# Reading a minibinder's interface with a CopG-family protein

A glycine, offering no side chain at all, sits amid the leucines and valines of this helical binding site. The target is a bacterial ribbon-helix-helix protein of the CopG family, and the binder is an 83-residue, four-helix miniprotein. Every structure and every verdict on binding here is computed rather than measured.

Target sequence: MVEAKKSRFKPTVETKLAREDFNRVEAMAKAEGVTKSELVRTALLWYLDHKEEIAAKPRESETVQAIKEMTNRVCAMLARQGGLVGTLYELTWMSLPNEEARRQFQAANSTAKQKMRTRLEKDEKELAEKLSGVVKG

Starting binder: NKIIDKILDAFESPDDIPIEELIKLIANNPLSVKEAIQLMEKAIEKMEKSIEKVLSFLDGKDIDAEKILKFLKQIKKYFEDIF

Computed backbone of the complex, before any changes:
């Protein structure tokens, strides 16, 4: 932990980041429409507010951290798959020879999306019932 | 169809295939409307199976169920917005 010694009306804290981490901060700040400084300030204040809570759960923290990392990796993987599906849709739509083919393609995809939505809603319901302890008949 | 199969292999390892290669495959091998529909149905099915594998994995862990449900809702919304 490196503390800045410089102090004026609003004191400053500075630190050096590996290039990869700096790029992550920059990309996230841009995506959220805030400055890098605002992003860092928010994250630091959150950590300071929750530090004692995090430290008070060392066993849960290790298991929870591993699960959070896996969940983040899964989210990133699914986002890439979704981006690939969207790209594939656009490329395929553009390659079709006429407007009737494009309409048939769009209609079929709307049906496929609805089927996927229905299945995912069924999975959500089953998970929610399992975890809420729904009374067995 | 070998072209559909090659495209679908990208969904097994989405990190491995460059998008430029996918663009070339489609541009050089135009699909009929039947083939295009089949391709998209299979691509969506592969994503659904990936989600089911994740849910099965998470079910065996002590994870906050509300976070898992929120994740599923975000995935559903994301796919509606893509196409």
């Amino acid at each position: 932990m490196v503390e800045a010694k410089k102090s004026r009306f609003k004191p400053t804290v500075e630190t050096k980041l590996a290039r990869e981490d700096f790029n992550r901060v920059e990309a996230m700040a841009k995506a959220e429409g805030v400055t890098k400084s605002e992003l860092v300030r928010t994250a630091l204040l959150w950590y300071l507010d929750h530090k004692e809570e995090i430290a008070a759960k060392p066993r849960e923290s290790e298991t929870v951290q591993a699960i959070k990392e896996m969940t983040n990796r899964v989210c990133a993987m699914l986002a890439r798959q979704g981006g690939l599906v969207g790209t594939l849709y656009e490329l395929t739509w553009m390659s079709l020879p006429n407007e009737e083919a494009r309409r048939q393609f769009q209609a079929a995809n709307s049906t496929a999306k609805q089927k996927m939505r229905t299945r995912l809603e069924k999975d959500e319901k089953e998970l929610a019932e399992k975890l809420s302890g729904v009374v067995k008949g | 169809n070998k072209i559909i199969d090659k495209i679908l292999d990208a969904f097994e390892s989405p990190d491995d295939i460059p998008i430029e290669e996918l663009i070339k495959l489609i541009a050089n091998n135009p699909l009929s409307v039947k083939e295009a529909i089949q391709l998209m149905e299979k691509a969506i099915e592969k994503m659904e199976k990936s989600i089911e594998k994740v849910l099965s994995f998470l079910d065996g862990k002590d994870i906050d169920a509300e976070k898992i449900l929120k994740f599923l809702k975000q995935i559903k919304k994301y796919f509606e917005d893509i196409f």

Mutations are always in the binder, and target residues are labelled as such. Each round is compared with the baseline, the best design so far. Mutations arrive together, so explanations are inferences and no single change can claim a result.

## Helices 3 and 4

Round 1. True or false: V54S/I63L/Q74R is predicted to bind less tightly than the starting baseline.

Result: False; it is predicted to bind more tightly and becomes the baseline. In helix 4, Q74 has no steady contact, whereas the longer R74 hydrogen-bonds to target N72 and rests against target C75. That added reach may outweigh the loosened contact with target V74 when helix 3's V54 becomes serine. Loop residue 63 meets target I67 either way.

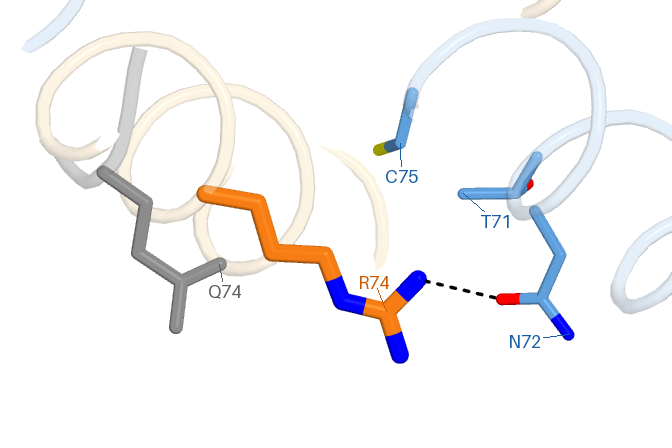
Q74R near target T71, N72 and C75, with the old side chain gray, the new one orange and target residues blue. These views use one predicted model apiece and draw its polar contacts as dashes; the text follows the consensus of the predictions, so the two can differ.

Round 2. A36G/I51T/F83V: keep or toss, going by predicted binding?

Result: Toss; predicted binding worsens greatly, and the variant has no reliable placement. In the baseline, helix 3's A36 touches target F105, I51 meets target L78 and L120, and the terminal F83 covers target V85, Y89 and K113. All three mutations remove nonpolar surface, and glycine may also loosen the helix.

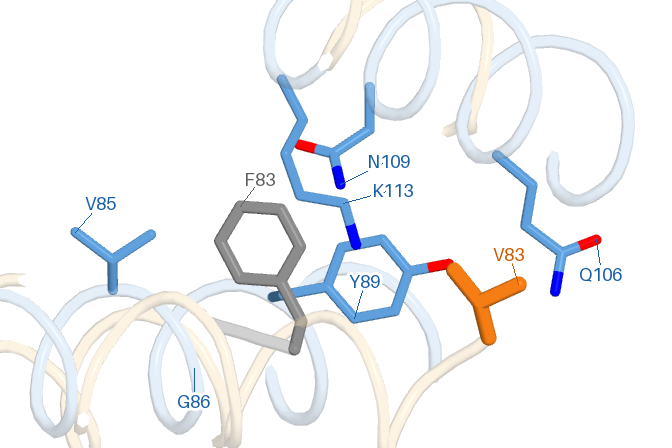
F83V near target V85, Y89 and K113, with the variant laid onto the earlier pose.

Round 3. Does M40I/L72I/Y78I make the modelled association less stable?

Result: No, it is predicted to be more stable, and all three carry forward. In helix 3, I40 gives up methionine's contacts with target V85 and L88, keeps target Y89 and F105, and adds target N109. In helix 4, I78 adds target C75 to the tyrosine's contact with target A79, while position 72 keeps its partners. Compact, branched side chains may fit these surfaces more snugly. Binder E52 also gains a salt bridge to target R119.

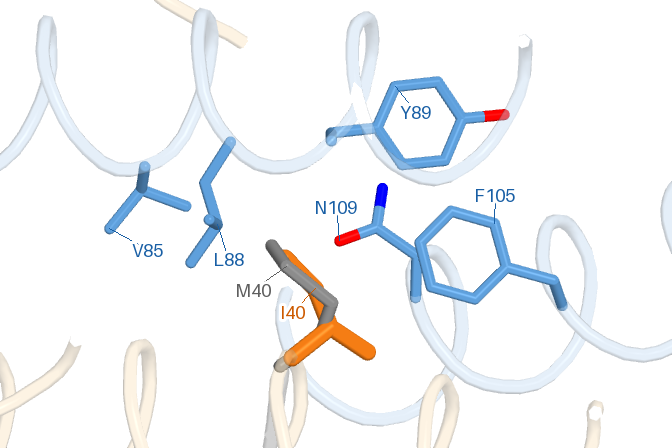
M40I among target V85, L88, Y89, F105 and N109.

Round 4. Would P14Y/E66V/I78V bind any differently from the baseline?

Result: Yes, more weakly in the prediction. Loop residue P14 lies against target R80 and Q81; tyrosine makes no lasting contact, and neighbouring binder D15 loses its salt bridge to target R80. Proline's rigidity may hold this loop in position. In helix 4, the shorter V78 lets go of target C75, while position 66 still meets target L131.

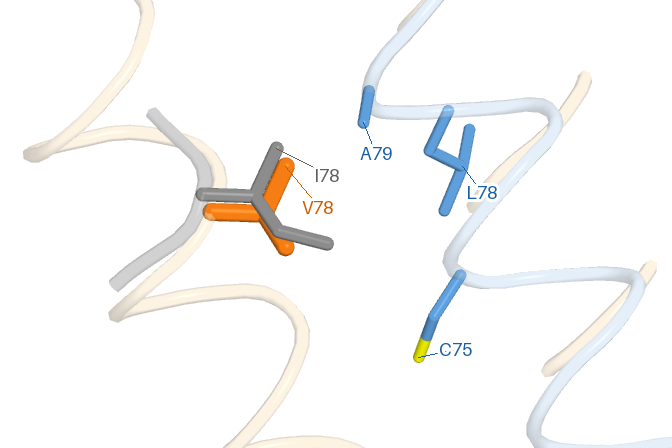
I78V beside target C75, L78 and A79.

## The surface from target Q81 to F105

Round 5. Does P14I/I37M/I40R undermine the baseline's predicted binding?

Result: Yes, predicted binding falls sharply, and no dependable complex emerges. In helix 3, the baseline's I37 contacts target Q104, F105 and A108, and I40 sits against target Y89 and F105. Arginine would push a charge into this largely nonpolar patch, a plausible cost, though the loop proline and I37's branched shape go too.

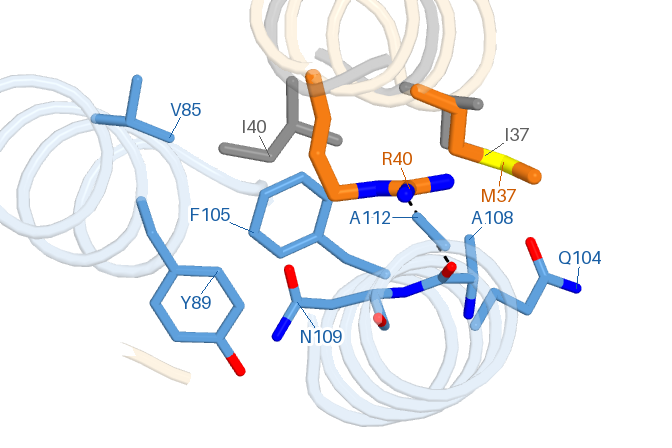
I40R and I37M near target Y89, F105, A108 and N109.

Round 6. Is F11I/L22M/M47W expected to bind less well than the baseline?

Result: No, it is expected to bind better and becomes the baseline. Helix 3's W47 keeps methionine's contacts with target Q81, G82 and M116 and adds a hydrogen bond to the backbone of target L78. The glycine probably leaves room for the broad ring. Helix 2's M22 settles against target L88, which leucine only grazes. Helix 1's I11 covers less than phenylalanine but retains target V85 and the backbone hydrogen bond to target Q81.

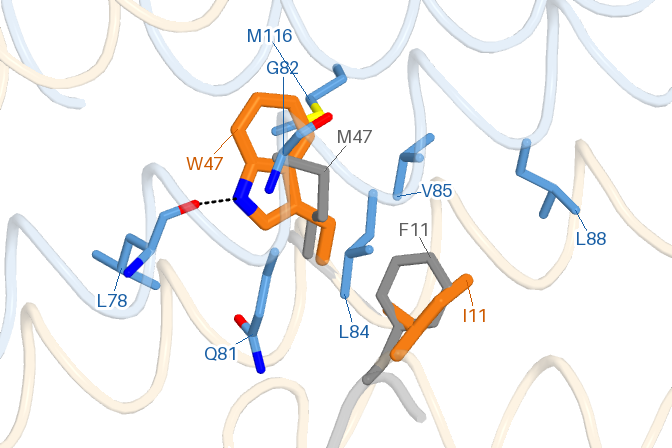
M47W and F11I around target L78, Q81, G82, V85 and M116.

Round 7. True or false: P14A/L31H/L63Q is predicted to bind less tightly than the baseline.

Result: True, far less tightly in the prediction, with no trustworthy pose. All three sit in loops. In the baseline, P14 meets target R80 and Q81, L31 skims target L96, and L63 contacts target I67. Losing a rigid proline and turning two leucines polar could disturb the binder's own shape as well as its contacts.

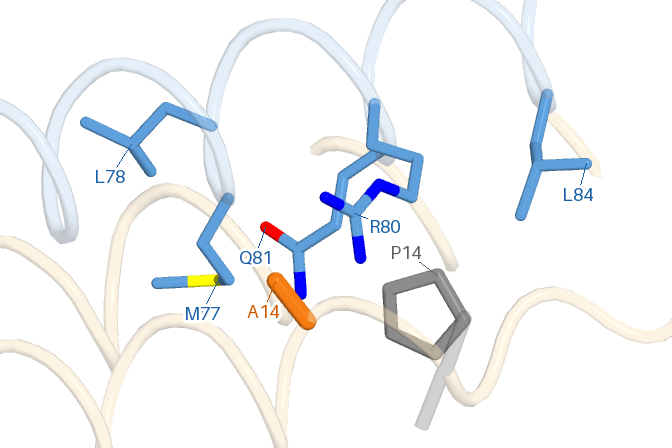
P14A near target R80, Q81 and L84, with the variant laid onto the earlier pose.

Round 8. I11S/E41D/F71H: keep or toss, going by predicted binding?

Result: Toss; predicted binding is much worse. S11 loses target V85 and the backbone bond to target Q81. Helix 4's F71 spans target V74, C75 and L78, but histidine retains only the cysteine. Binder I7 and L39 also leave target L88. Smaller, polar side chains probably cover these greasy surfaces poorly. Position 41, in helix 3, is marginal before and after.

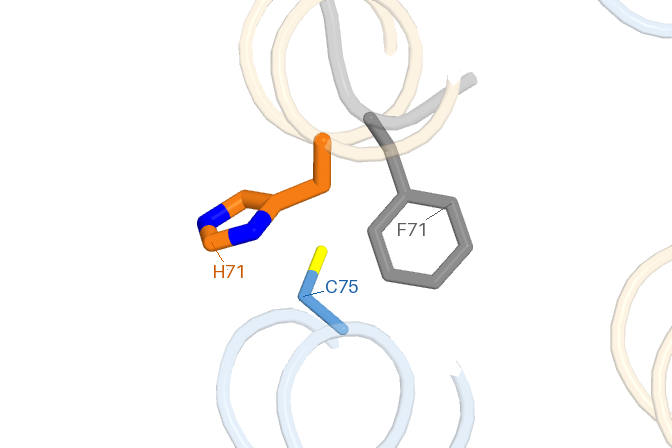
F71H beside target C75, with the old binder laid onto the new pose.

## Helix 2 and the long face of helix 3

Round 9. Does I19H/A36L/R74H make the modelled association less stable?

Result: Yes, it is predicted to be much less stable, and its geometry is uncertain. The baseline's I19, in helix 2, touches target T87, and A36 meets target F105. Histidine is more polar than isoleucine, and at 74 may be too short to match arginine's hydrogen bond to target N72. Without a firm pose, the cause stays open.

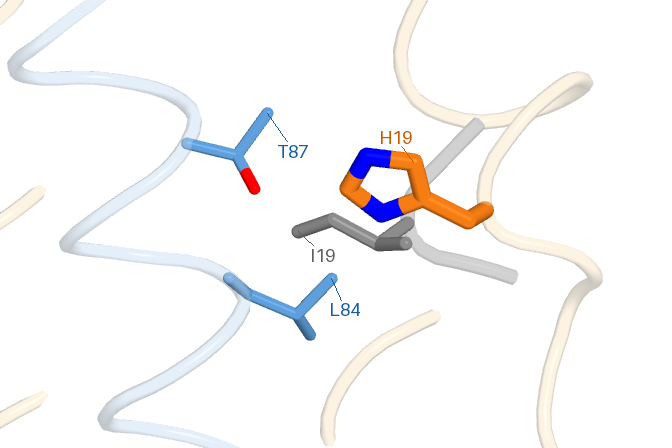
I19H near target L84 and T87.

Round 10. Would I40M/S50Q/I72Y bind any differently from the baseline?

Result: Yes, it is predicted to bind more weakly. M40 regains target L88 but drops target N109, consistent with isoleucine fitting better. In helix 3, Q50 loses serine's hydrogen bond to target Q81 and only brushes its neighbours. Y72 gains a hydrogen bond to target D123 but loses contact with target E124. A new hydrogen bond need not mean a better design.

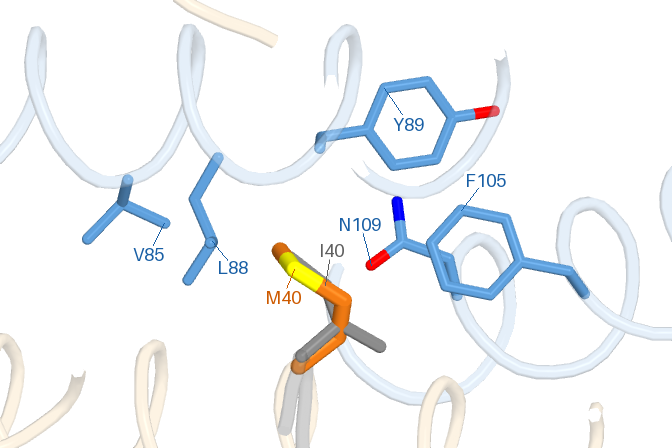
I40M among target L88, Y89, F105 and N109.

Round 11. Does I19L/I23D/F79N undermine the baseline's predicted binding?

Result: Yes, the predicted loss is severe, leaving no credible pose. In the baseline, helix 2's I19 and I23 meet target T87 and L91 respectively, and helix 4's F79 lies across target K113, M116, R117 and L120. Aspartate would set a charge beside a leucine, while asparagine would offer little to the methionine and the long carbon stems of the basic residues.

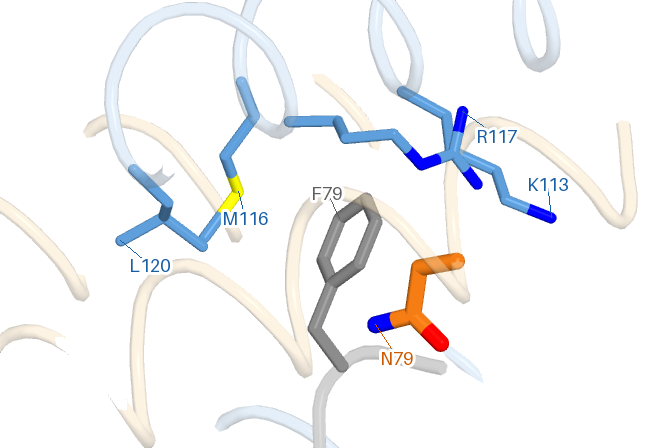
F79N near target K113, M116, R117 and L120, with the variant laid onto the earlier pose.

Round 12. Is P18A/I23T expected to bind less well than the baseline?

Result: No, it is expected to bind better, and both carry forward. P18 has no steady partner, but A18 and its neighbour I19 now rest on target L84. Removing proline may let helix 2 settle closer. T23 only grazes target L91, so isoleucine's fuller contact appears dispensable.

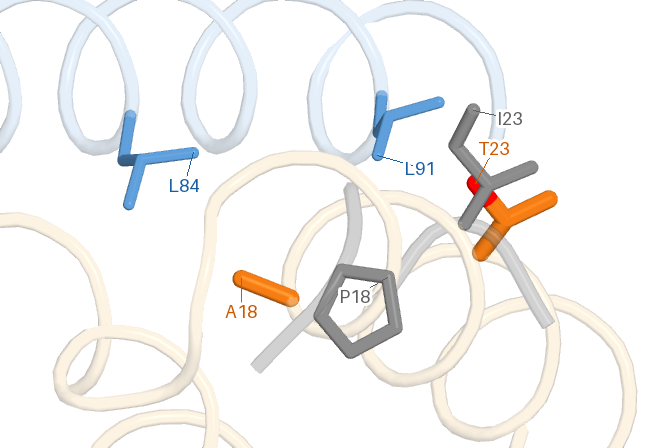
I23T and P18A near target L84 and L91.

Round 13. True or false: A43V/F83Q is predicted to bind less tightly than the baseline.

Result: True, predicted binding is weaker. Helix 3's V43 keeps target V85 and adds target L88. Q83, however, loses phenylalanine's packing on target V85 and K113, along with the backbone hydrogen bond to that lysine. Binder A18 also leaves target L84. As in round 2, the terminal ring may be hard to replace.

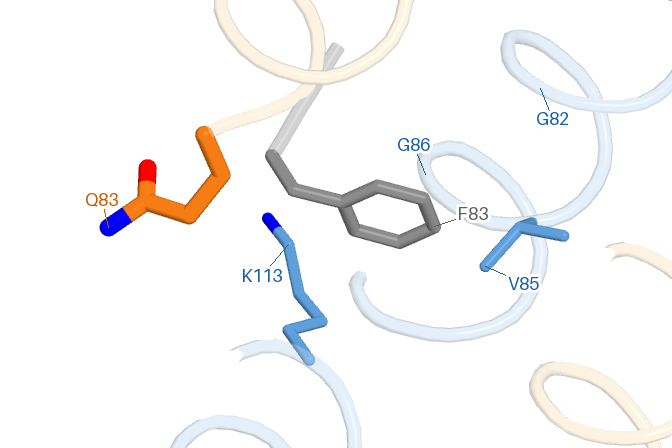
F83Q near target G82, V85, G86 and K113.

## Around target A108, M116 and R119

Round 14. I37F/I44E/I51F: keep or toss, going by predicted binding?

Result: Toss; predicted binding drops steeply, and the placement is unreliable. These helix 3 isoleucines meet target F105 and A108 (I37), target A112 and M116 (I44), and target L78 (I51). Glutamate would bring charge to a nonpolar spot, and the two rings may not fit where branched side chains do.

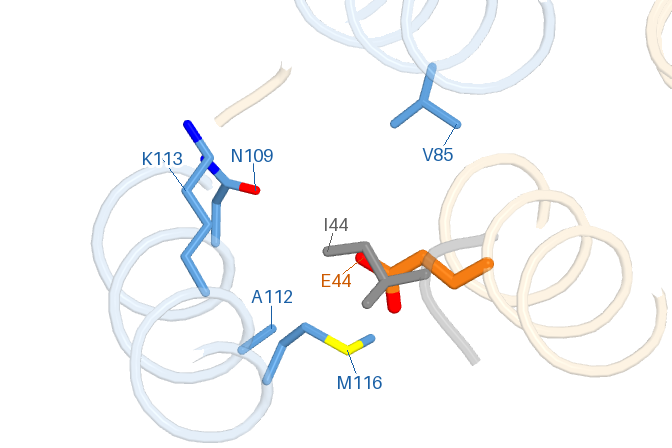
I44E near target N109, A112, K113 and M116.

Round 15. Does A10V/A36K/K73R make the modelled association less stable?

Result: No, predicted stability is about the same, so the baseline stays. K36 leaves target F105 for target T92 and L96 and hydrogen-bonds to target S95, so this position can accept a long side chain. Helix 4's R73 adds a salt bridge to target E124, and helix 1's V10 skims target L84. Contacts lost by binder I19, I37 and I44 may offset these gains.

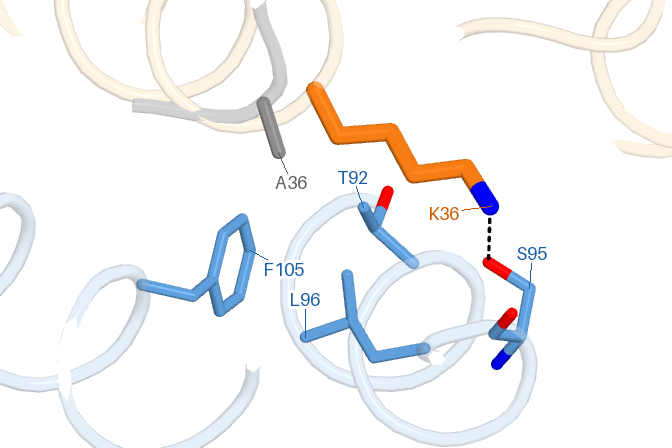
A36K near target T92, S95, L96 and F105.

Round 16. Would E41D/W47F/E48L bind any differently from the baseline?

Result: No, essentially no differently in the prediction, and the baseline stands. F47 cannot make tryptophan's hydrogen bond but covers the same residues and packs against target L78, suggesting that the ring matters more than the bond. L48 trades a salt bridge to target R119 for contact with target L120, while binder E45 takes up the bridge. Position 41 remains peripheral.

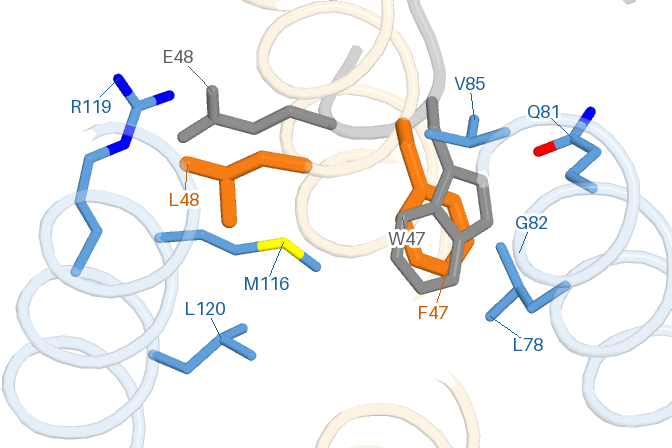
W47F and E48L near target L78, G82, M116, R119 and L120.

Round 17. Does E48R/S50L/F79I undermine the baseline's predicted binding?

Result: No, it is predicted to keep pace, without displacing the baseline. R48 replaces the salt bridge with a like charge near target R119, and I79 keeps only target M116 of phenylalanine's partners. L50 exchanges a hydrogen bond for packing against target M77, L78 and Q81. That nonpolar coverage may compensate, but the contacts do not fully explain the tie.

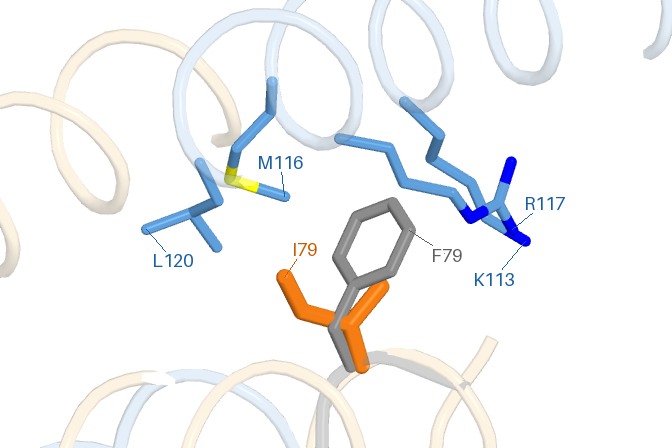
F79I near target K113, M116, R117 and L120.

Round 18. Is E41Q/S50A/L58M expected to bind less well than the baseline?

Result: Yes, it is expected to bind less well. Along helix 3, Q41 gains a hydrogen bond to the backbone of target A108, and M58 firms up a faint contact with target T71. Yet A50 offers neither serine's hydrogen bond nor leucine's packing, and binder I44 loses target M116. These losses may count for more.

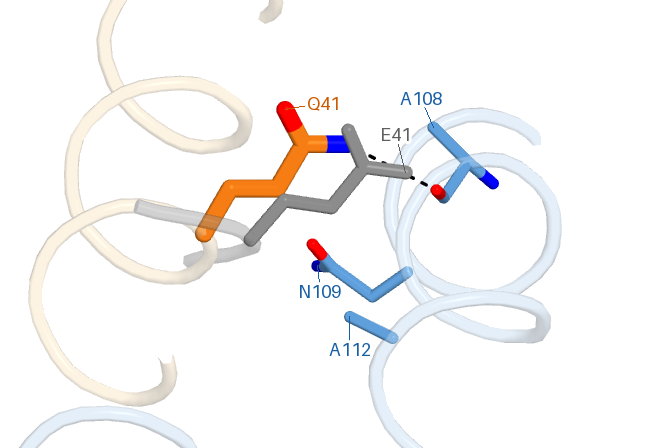
E41Q near target A108, N109 and A112.

Round 19. True or false: I7A/L39A/F79L is predicted to bind less tightly than the baseline.

Result: True, much less tightly in the prediction, and no pose is convincing. Helix 1's I7 and helix 3's L39 both cover target L88 in the baseline, and alanines would probably leave a gap. L79 removes the ring from target K113, M116 and R117, but isoleucine is tolerated there in round 17, so suspicion falls more on the alanines.

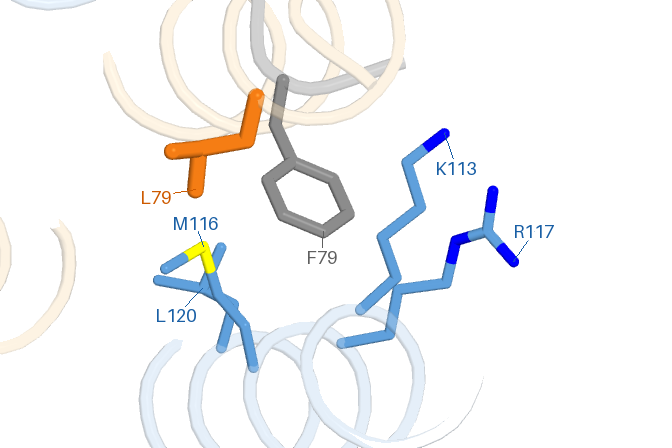
F79L near target K113, M116, R117 and L120, with the variant laid onto the earlier pose.

## The whole interface

The best design comes from round 12 and carries the mutations of rounds 1, 3, 6 and 12. It is predicted to bind far better than the start, with a confidently modelled interface.

Final binder: NKIIDKILDAIESPDDIAIEEMTKLIANNPLSVKEAIQLIEKAIEKWEKSIEKSLSFLDGKDLDAEKILKFIKRIKKIFEDIF

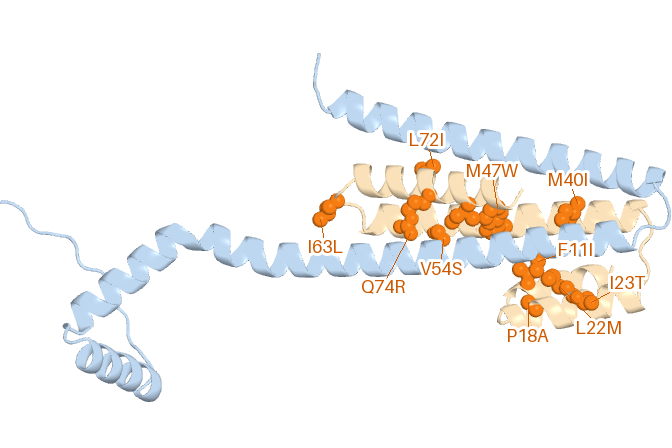
The final complex, with the target pale blue, the binder pale orange and the side chains that differ from the start as orange spheres.

The predictions favor broad, well-fitted nonpolar coverage. Binder I7, M22 and L39 surround target L88, while I11, A18 and I19 meet target L84. Isoleucines at binder positions 37, 40, 44, 51 and 78 suit the surfaces around target F105, Y89, M116, L78 and A79. Aromatic rings are favored at binder 47, over target G82, at 71, against target V74 and L78, and at 83, against target V85 and K113. Binder 79 appears to need a sizeable hydrophobe, though not necessarily a ring.

Among polar contacts, the predictions favor keeping binder R74 by target N72, and D15 by target R80 with P14 beside it. Binder 50 seems to need either serine's hydrogen bond or leucine's packing, while the salt bridge from 48 is negotiable. They argue against charges at binder 23, 40 or 44, polar replacements at 11, 71, 79 or 83, and shrinking the side chains around target L88, although each of these lessons rests on mutations tested in combination.